# Shaping a nanobody against a VbhA antitoxin domain

The target was an antitoxin VbhA domain-containing protein from Pseudoclavibacter sp. AY1F1, possibly a single domain of it. The site was a helical surface with acidic and basic side chains surrounding a small hydrophobic patch. All structures and binding outcomes here were computed, and none came from an assay.

Target sequence: MIYDAMREAANRLRGLYVARQNEATTEEERQRWLEKQISVRIEADAVDTFSLEAVQALRASFVARCRAEEQ

Starting nanobody: QVQLVETGGGLVQAGGSLRLSCAASGRTISRLIVAWFRQAPGTEREFVALILLGDFALYADSVKGRFVISRDNDKNMAYLQMNSLKSEDTAIYYCGAGNYRDFNAKRIESSIDYWGQGTQVTVSS

The two are predicted to dock like this:
Amino acid sequence: MIYDAMREAANRLRGLYVARQNEATTEEERQRWLEKQISVRIEADAVDTFSLEAVQALRASFVARCRAEEQ
Amino acid sequence: QVQLVETGGGLVQAGGSLRLSCAASGRTISRLIVAWFRQAPGTEREFVALILLGDFALYADSVKGRFVISRDNDKNMAYLQMNSLKSEDTAIYYCGAGNYRDFNAKRIESSIDYWGQGTQVTVSS
């Protein structure tokens, strides 16, 4: 299901941000990563689950952000 | 502490366009969730749009495809571009801002910590 795939991508991206937060050495840096992680949760919670197009676009966005973080 | 001031409201004909501005002071909006709400007489205040980090935007179904939320972090401004206006868009429009830490997407209004005083938008036939 595309919704499950979107949620899985969101969880992977949040995991990357949490790892970065745990490695942060300043409170400012830690807060930036925390904000990114929370923003992903909000996006995933807010998407219109009845819009296939919206869910697909969001999944693609999460996947792209994951790839950017892994480089 | 953030202070928010809306401008750009006014009278506009149905089918027309209007751009609302929300000027923030005291704190940068780059680290805040920014949202627009509206309230018509005799109704509850309703969600219109919000914008997050990375320019993710969420819209109420009633305004999708017609309204665009944006922000300019350098100017500490947020905007609501309203196109194809209808008489049912007549309301007082409020700019709001909330902290990410306490934000609940299922209760957007209660997640807003700072509110402007509102600007009137009137759409005439």

Numbering is sequential along each chain. Mutations always refer to the nanobody, and each mutant was built on and compared with the parent, the best design up to that point.

## CDR2 beside target Ile42 and Glu43

The first mutant combined Leu52Lys and Phe56Tyr. In the parent, Leu52 rested on target Ile42 and Phe56 on target Glu43. Incorporating the pair was predicted to reduce affinity sharply. No reliable binding pose emerged. A charge against isoleucine may have been costly, although the two mutations were not separated.

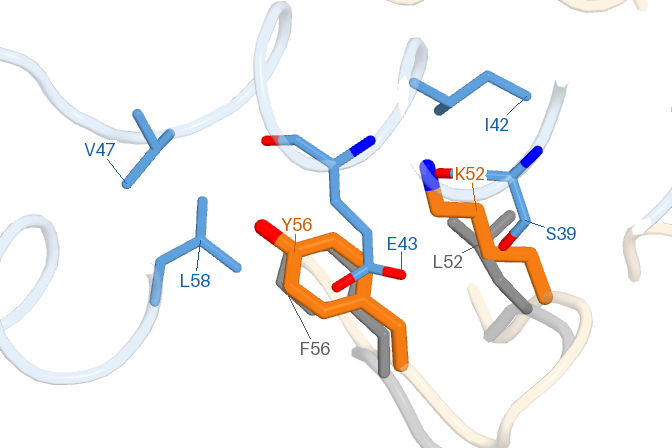
Leu52Lys and Phe56Tyr overlaid on the parent's pose near target Ile42 and Glu43, with old side chains gray, new ones orange and target residues blue. These views use one predicted model apiece and draw its polar contacts as dashes; some don't hold up in repeat predictions, and the text doesn't count them.

Gly54Ser added a side chain where the loop had no consistent target contact. The nanobody was predicted to bind better, and this mutant became the parent. Ser54 formed a hydrogen bond to target Glu43, whose carboxylate probably suited a small hydroxyl donor.

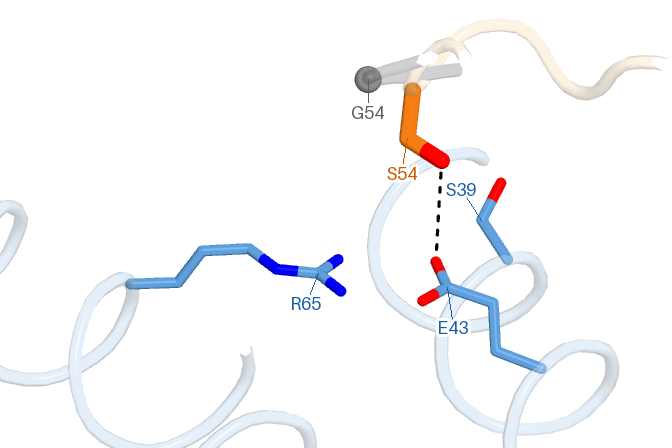
Gly54Ser with target Ser39, Glu43 and Arg65.

## CDR3 and the patch around target Ile38

Arg101Ala, Ser110Ala and Asp113Ala came together in CDR3. Arg101 had only grazed target Ile38 and Arg41, and the other two had no lasting contact. Predicted affinity improved, and all three were retained. Ala101 still brushed target Ile38, while Ala110 and Ala113 stayed clear of the target. These contacts did not explain the gain.

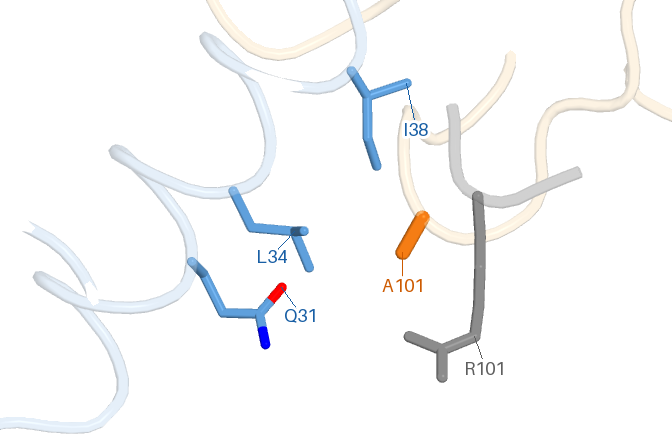
Arg101Ala with target Gln31, Leu34 and Ile38.

Leu58His, Ala101Ile and Phe103Tyr altered residues that lay against target Ala46, near Ile38 and against Ile42, respectively. Modelled engagement with the target faded badly, and the parent stood. With no dependable pose, the cause was uncertain, though a polar histidine may have been a poor partner for the methyl group of target Ala46.

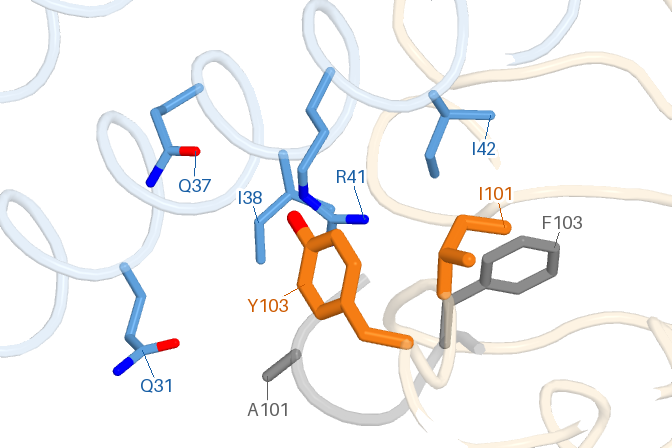
Phe103Tyr and Ala101Ile overlaid on the parent's pose near target Ile38, Arg41 and Ile42.

Leu52Phe enlarged a side chain on target Ile42, while Ala101Arg restored arginine at the fringe of target Ile38. Together they left the predicted hold tighter and were carried forward. Phe52 covered both target Ile42 and Glu43, and Arg101 now packed against target Ile38 and hydrogen-bonded to Gln31. Nanobody Phe103 and Ala105 also gained contacts with target Ala46 and Asp45, respectively, while Leu53 lost target Lys36 and Ser39. Either the broader ring or the longer arginine could have helped.

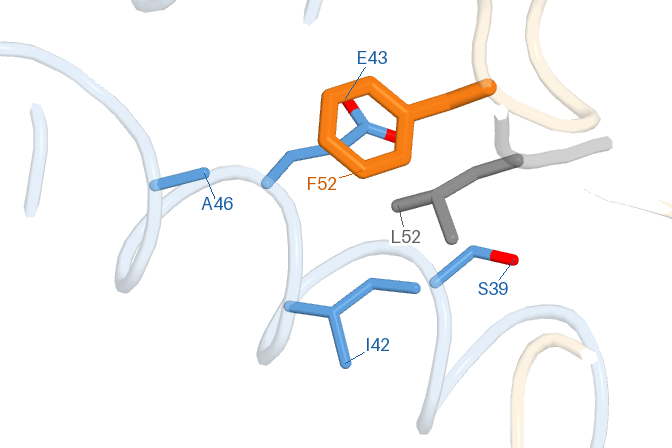
Leu52Phe with target Ser39, Ile42, Glu43 and Ala46.

## CDR1 and CDR2 along the helix

Arg31Ser, Ser54Asp and Arg101Gly replaced three polar anchors: a salt bridge to target Glu35 and hydrogen bonds to target Glu43 and Gln31. The computed outcome was a large loss of binding, and the mutant was discarded. It had no credible pose. Removing two arginines and adding an aspartate plausibly disfavored this acid-rich surface.

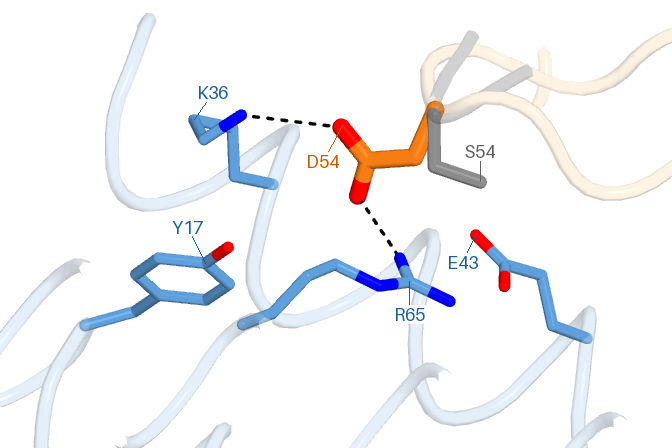
Ser54Asp with target Tyr17, Lys36, Glu43 and Arg65.

Phe52Val, Leu53Tyr and Phe56Tyr remodelled CDR2. Phe52 had covered target Ile42 and Glu43, Leu53 had touched target Glu35, and Phe56 had lain on target Glu43, Ala57 and Leu58. Incorporating them was predicted to reduce affinity, so the parent remained. Tyr53 hydrogen-bonded to target Tyr17 and Tyr56 to the backbone of target Val47, but Val52 no longer reached target Ile42. The new polar bonds may not have repaid the lost hydrophobic packing.

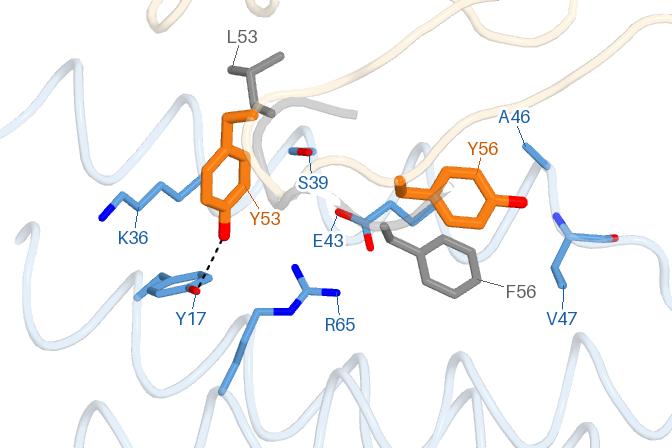
Phe56Tyr and Leu53Tyr with target residues including Tyr17, Lys36, Glu43 and Val47.

Ile33Pro changed a CDR1 residue that only skimmed target Ile42. This mutant was predicted to bind far worse and was dropped. No convincing pose was found. Proline restricts the backbone and lacks an amide hydrogen, so it probably disturbed the loop's structure in addition to any direct contact.

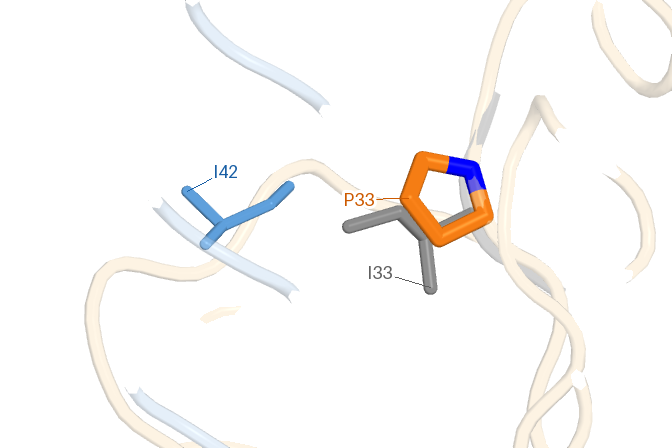
Ile33Pro overlaid on the parent's pose beside target Ile42.

Phe52Leu, on its own, reversed the enlargement of the residue covering target Ile42 and Glu43. Predicted affinity fell, and Phe52 stayed. Leucine kept target Ile42 but lost Glu43, and the CDR3 contacts with target Asp45 and Ala46 that had arrived with phenylalanine disappeared. This isolated a benefit of Phe52, probably because its wider surface seated the neighboring loops better.

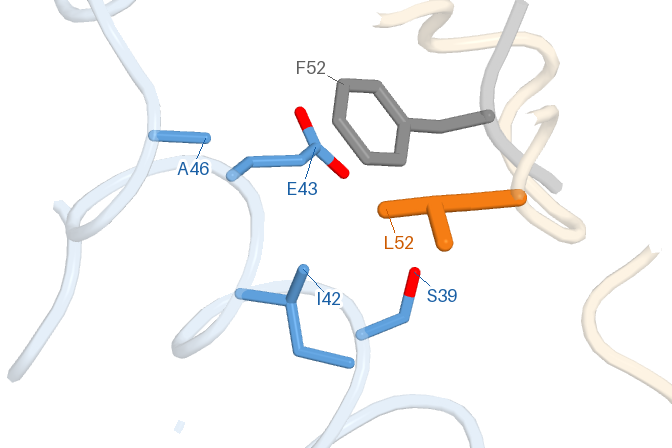
Phe52Leu with target Ser39, Ile42, Glu43 and Ala46.

## Around target Glu43 and Asp45

Ser54Glu, Phe56Lys and Phe103Tyr were introduced together. Ser54 had hydrogen-bonded to target Glu43 and touched Arg65, Phe56 had lain on target Glu43, Ala57 and Leu58, and Phe103 on target Ile42 and Ala46. Modelled engagement intensified, making this the parent.

The pose shifted. Tyr103 spanned target Ile38, Arg41 and Ile42 and hydrogen-bonded to Asp45. Lys56 lay against target Glu43, although near the like charge of Arg65, and Glu54 had no persistent contact. Nanobody Ile33 settled on target Ile42, while Arg101 lost its bond to target Gln31. Tyrosine's ring and hydroxyl appeared to suit this mixed surface, but Phe103Tyr had also been in an earlier, much weaker-ranked mutant, so its partners probably mattered.

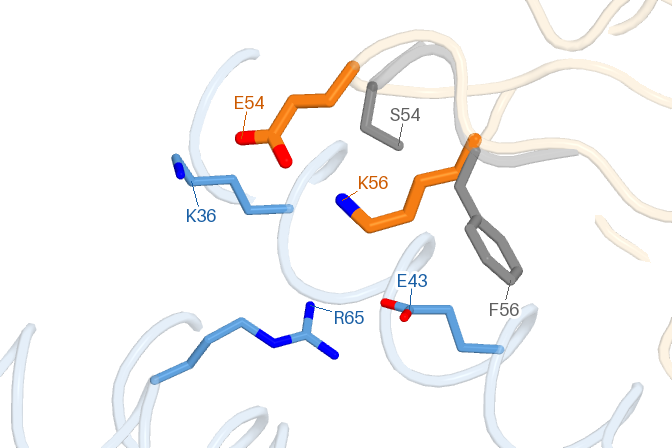
Phe56Lys and Ser54Glu with target Lys36, Glu43 and Arg65, the parent overlaid on the new pose.

Glu54Ser restored serine at a position that now had no regular target partner. It left the predicted hold much looser, and Glu54 was kept. No trustworthy pose remained, a result the parent's contacts did not explain. Serine had helped beside Phe56 and Phe103, so the preference at position 54 evidently depended on context, perhaps through longer-range electrostatics in the shifted pose.

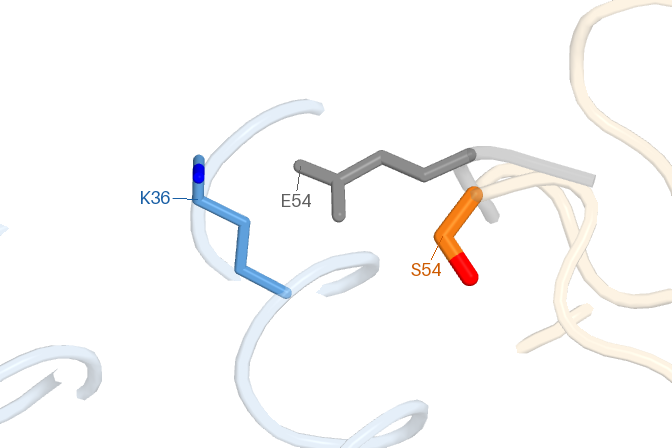
Glu54Ser overlaid on the parent's pose near target Lys36.

Leu53Gln, Lys56Phe and Tyr103Phe changed the residues lying on target Lys36 and Ser39, on Glu43, and across the patch beside Asp45. The predicted outcome was a severe loss of binding, leaving the parent in place. The complex had no well-defined pose. Phenylalanine could not hydrogen-bond to target Asp45, but the loss of leucine packing or the lysine charge may also have contributed.

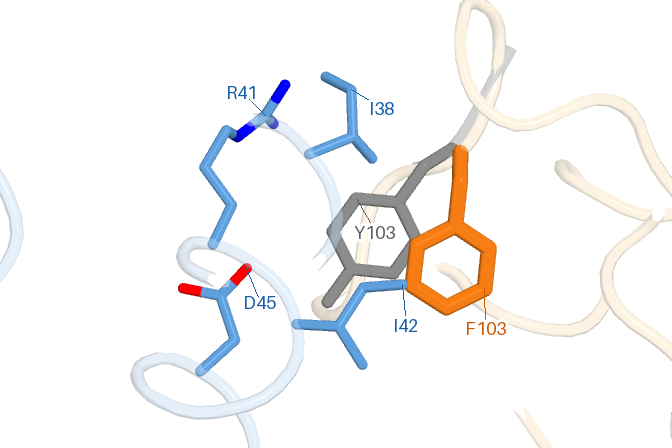
Tyr103Phe overlaid on the parent's pose with target Ile38, Arg41, Ile42 and Asp45.

Leu53Asn, Arg101Glu and Tyr103Phe revisited two of those positions and reversed the charge of Arg101, which now rested on target Leu34. Incorporating them was predicted to reduce affinity greatly, and none was retained. Asn53 touched only target Ser39, and Phe103 only target Ile42. Glu101 hydrogen-bonded to target Gln31 and Glu54 formed a salt bridge with target Lys36, but these additions apparently failed to offset the reduced packing and the missing bond to target Asp45.

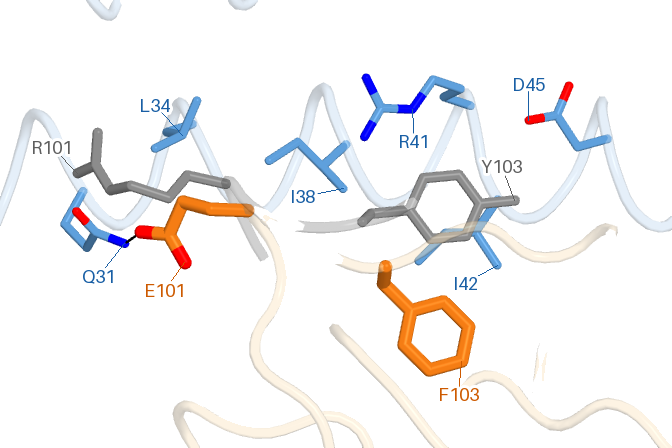
Tyr103Phe and Arg101Glu with target residues including Gln31, Leu34, Ile42 and Asp45.

## Across the site from target Ala46 to Glu28

Leu58Val shortened the nanobody side chain resting on target Ala46. The mutant was predicted to bind better and became the parent. Val58 kept the same partner, so the contacts offered no clear explanation. A compact, less flexible hydrophobe may simply have fitted more easily.

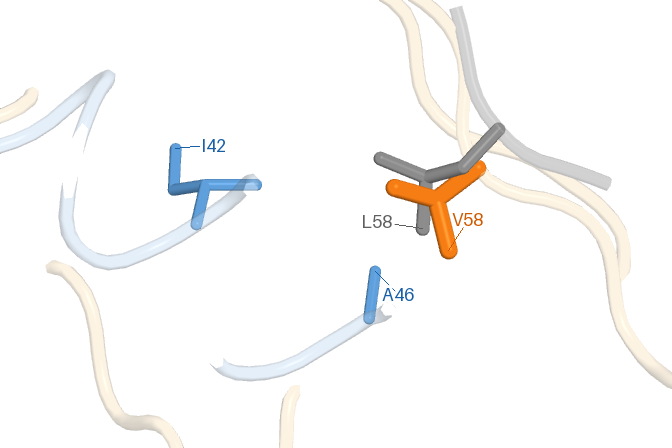
Leu58Val with target Ile42 and Ala46.

Tyr103Arg replaced the residue that covered target Ile38, Arg41 and Ile42 and bonded to Asp45. Predicted affinity was heavily compromised, and tyrosine stayed. No stable pose was identified. Although arginine could in principle pair with target Asp45, it probably covered the isoleucines poorly and brought positive charge close to target Arg41.

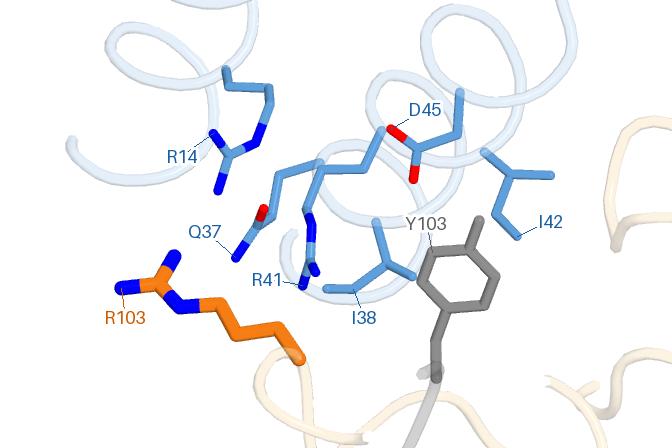
Tyr103Arg overlaid on the parent's pose near target Ile38, Arg41, Ile42 and Asp45.

Arg31Ser, Phe52Leu and Arg101Ser shrank three side chains. Arg31 had formed salt bridges with target Glu28 and Glu35, Phe52 had covered target Ser39, Ile42 and Glu43, and Arg101 had touched target Leu34. Modelled engagement faded drastically, and the parent was retained. No reliable pose resulted. Losing the salt bridges was a plausible cause, but Phe52Leu had been unfavorable alone, and Arg31Ser was never isolated.

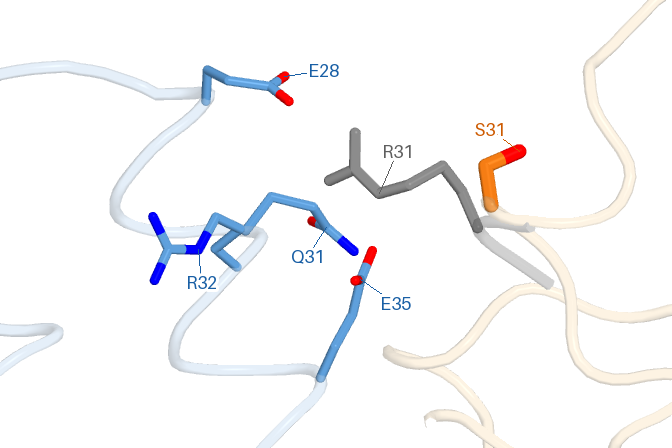
Arg31Ser overlaid on the parent's pose with target Glu28, Gln31, Arg32 and Glu35.

## What the target favors

The best design was the Leu58Val mutant, predicted to bind far better than the start through a confidently modelled interface. It carried Leu52Phe, Gly54Glu, Phe56Lys, Leu58Val, Phe103Tyr, Ser110Ala and Asp113Ala.

Final nanobody: QVQLVETGGGLVQAGGSLRLSCAASGRTISRLIVAWFRQAPGTEREFVALIFLEDKAVYADSVKGRFVISRDNDKNMAYLQMNSLKSEDTAIYYCGAGNYRDYNAKRIEASIAYWGQGTQVTVSS

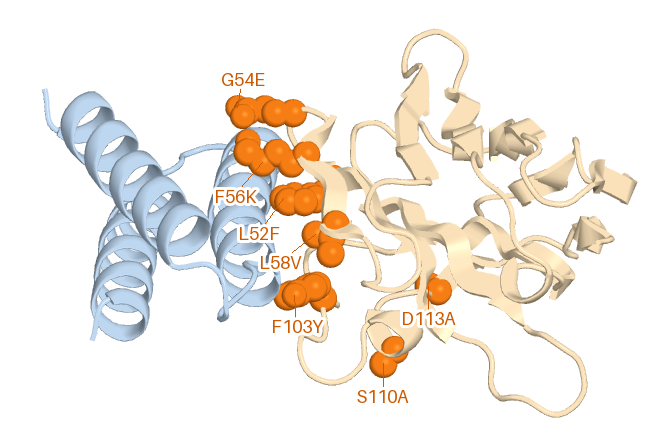
The final complex, with the target pale blue, the nanobody pale orange and side chains differing from the start shown as orange spheres.

The predictions favored hydrophobic cover over target Ile38 and Ile42, supplied by nanobody Ile33, Phe52, Tyr100 and Tyr103. Position 52 did best with a broad aromatic ring, and position 103 with a ring whose hydroxyl could reach target Asp45. A compact valine at position 58 suited target Ala46.

Around that core, the favored design placed Arg31 between target Glu28 and Glu35, Leu53 on target Lys36 and Ser39, Lys56 against target Glu43, and Arg101 on target Leu34. The evidence for these four came from combined mutations and was less certain. Glu54 was strongly preferred to serine in this pose despite lacking a steady contact.

The clearest choices to avoid were proline at position 33, leucine in place of Phe52, arginine at position 103 and, once the pose had shifted, serine at position 54. The predictions also disfavored combinations that removed Arg31 or put polar residues at positions 52 or 53, and new hydrogen bonds did not rescue mutants that gave up packing on the two target isoleucines.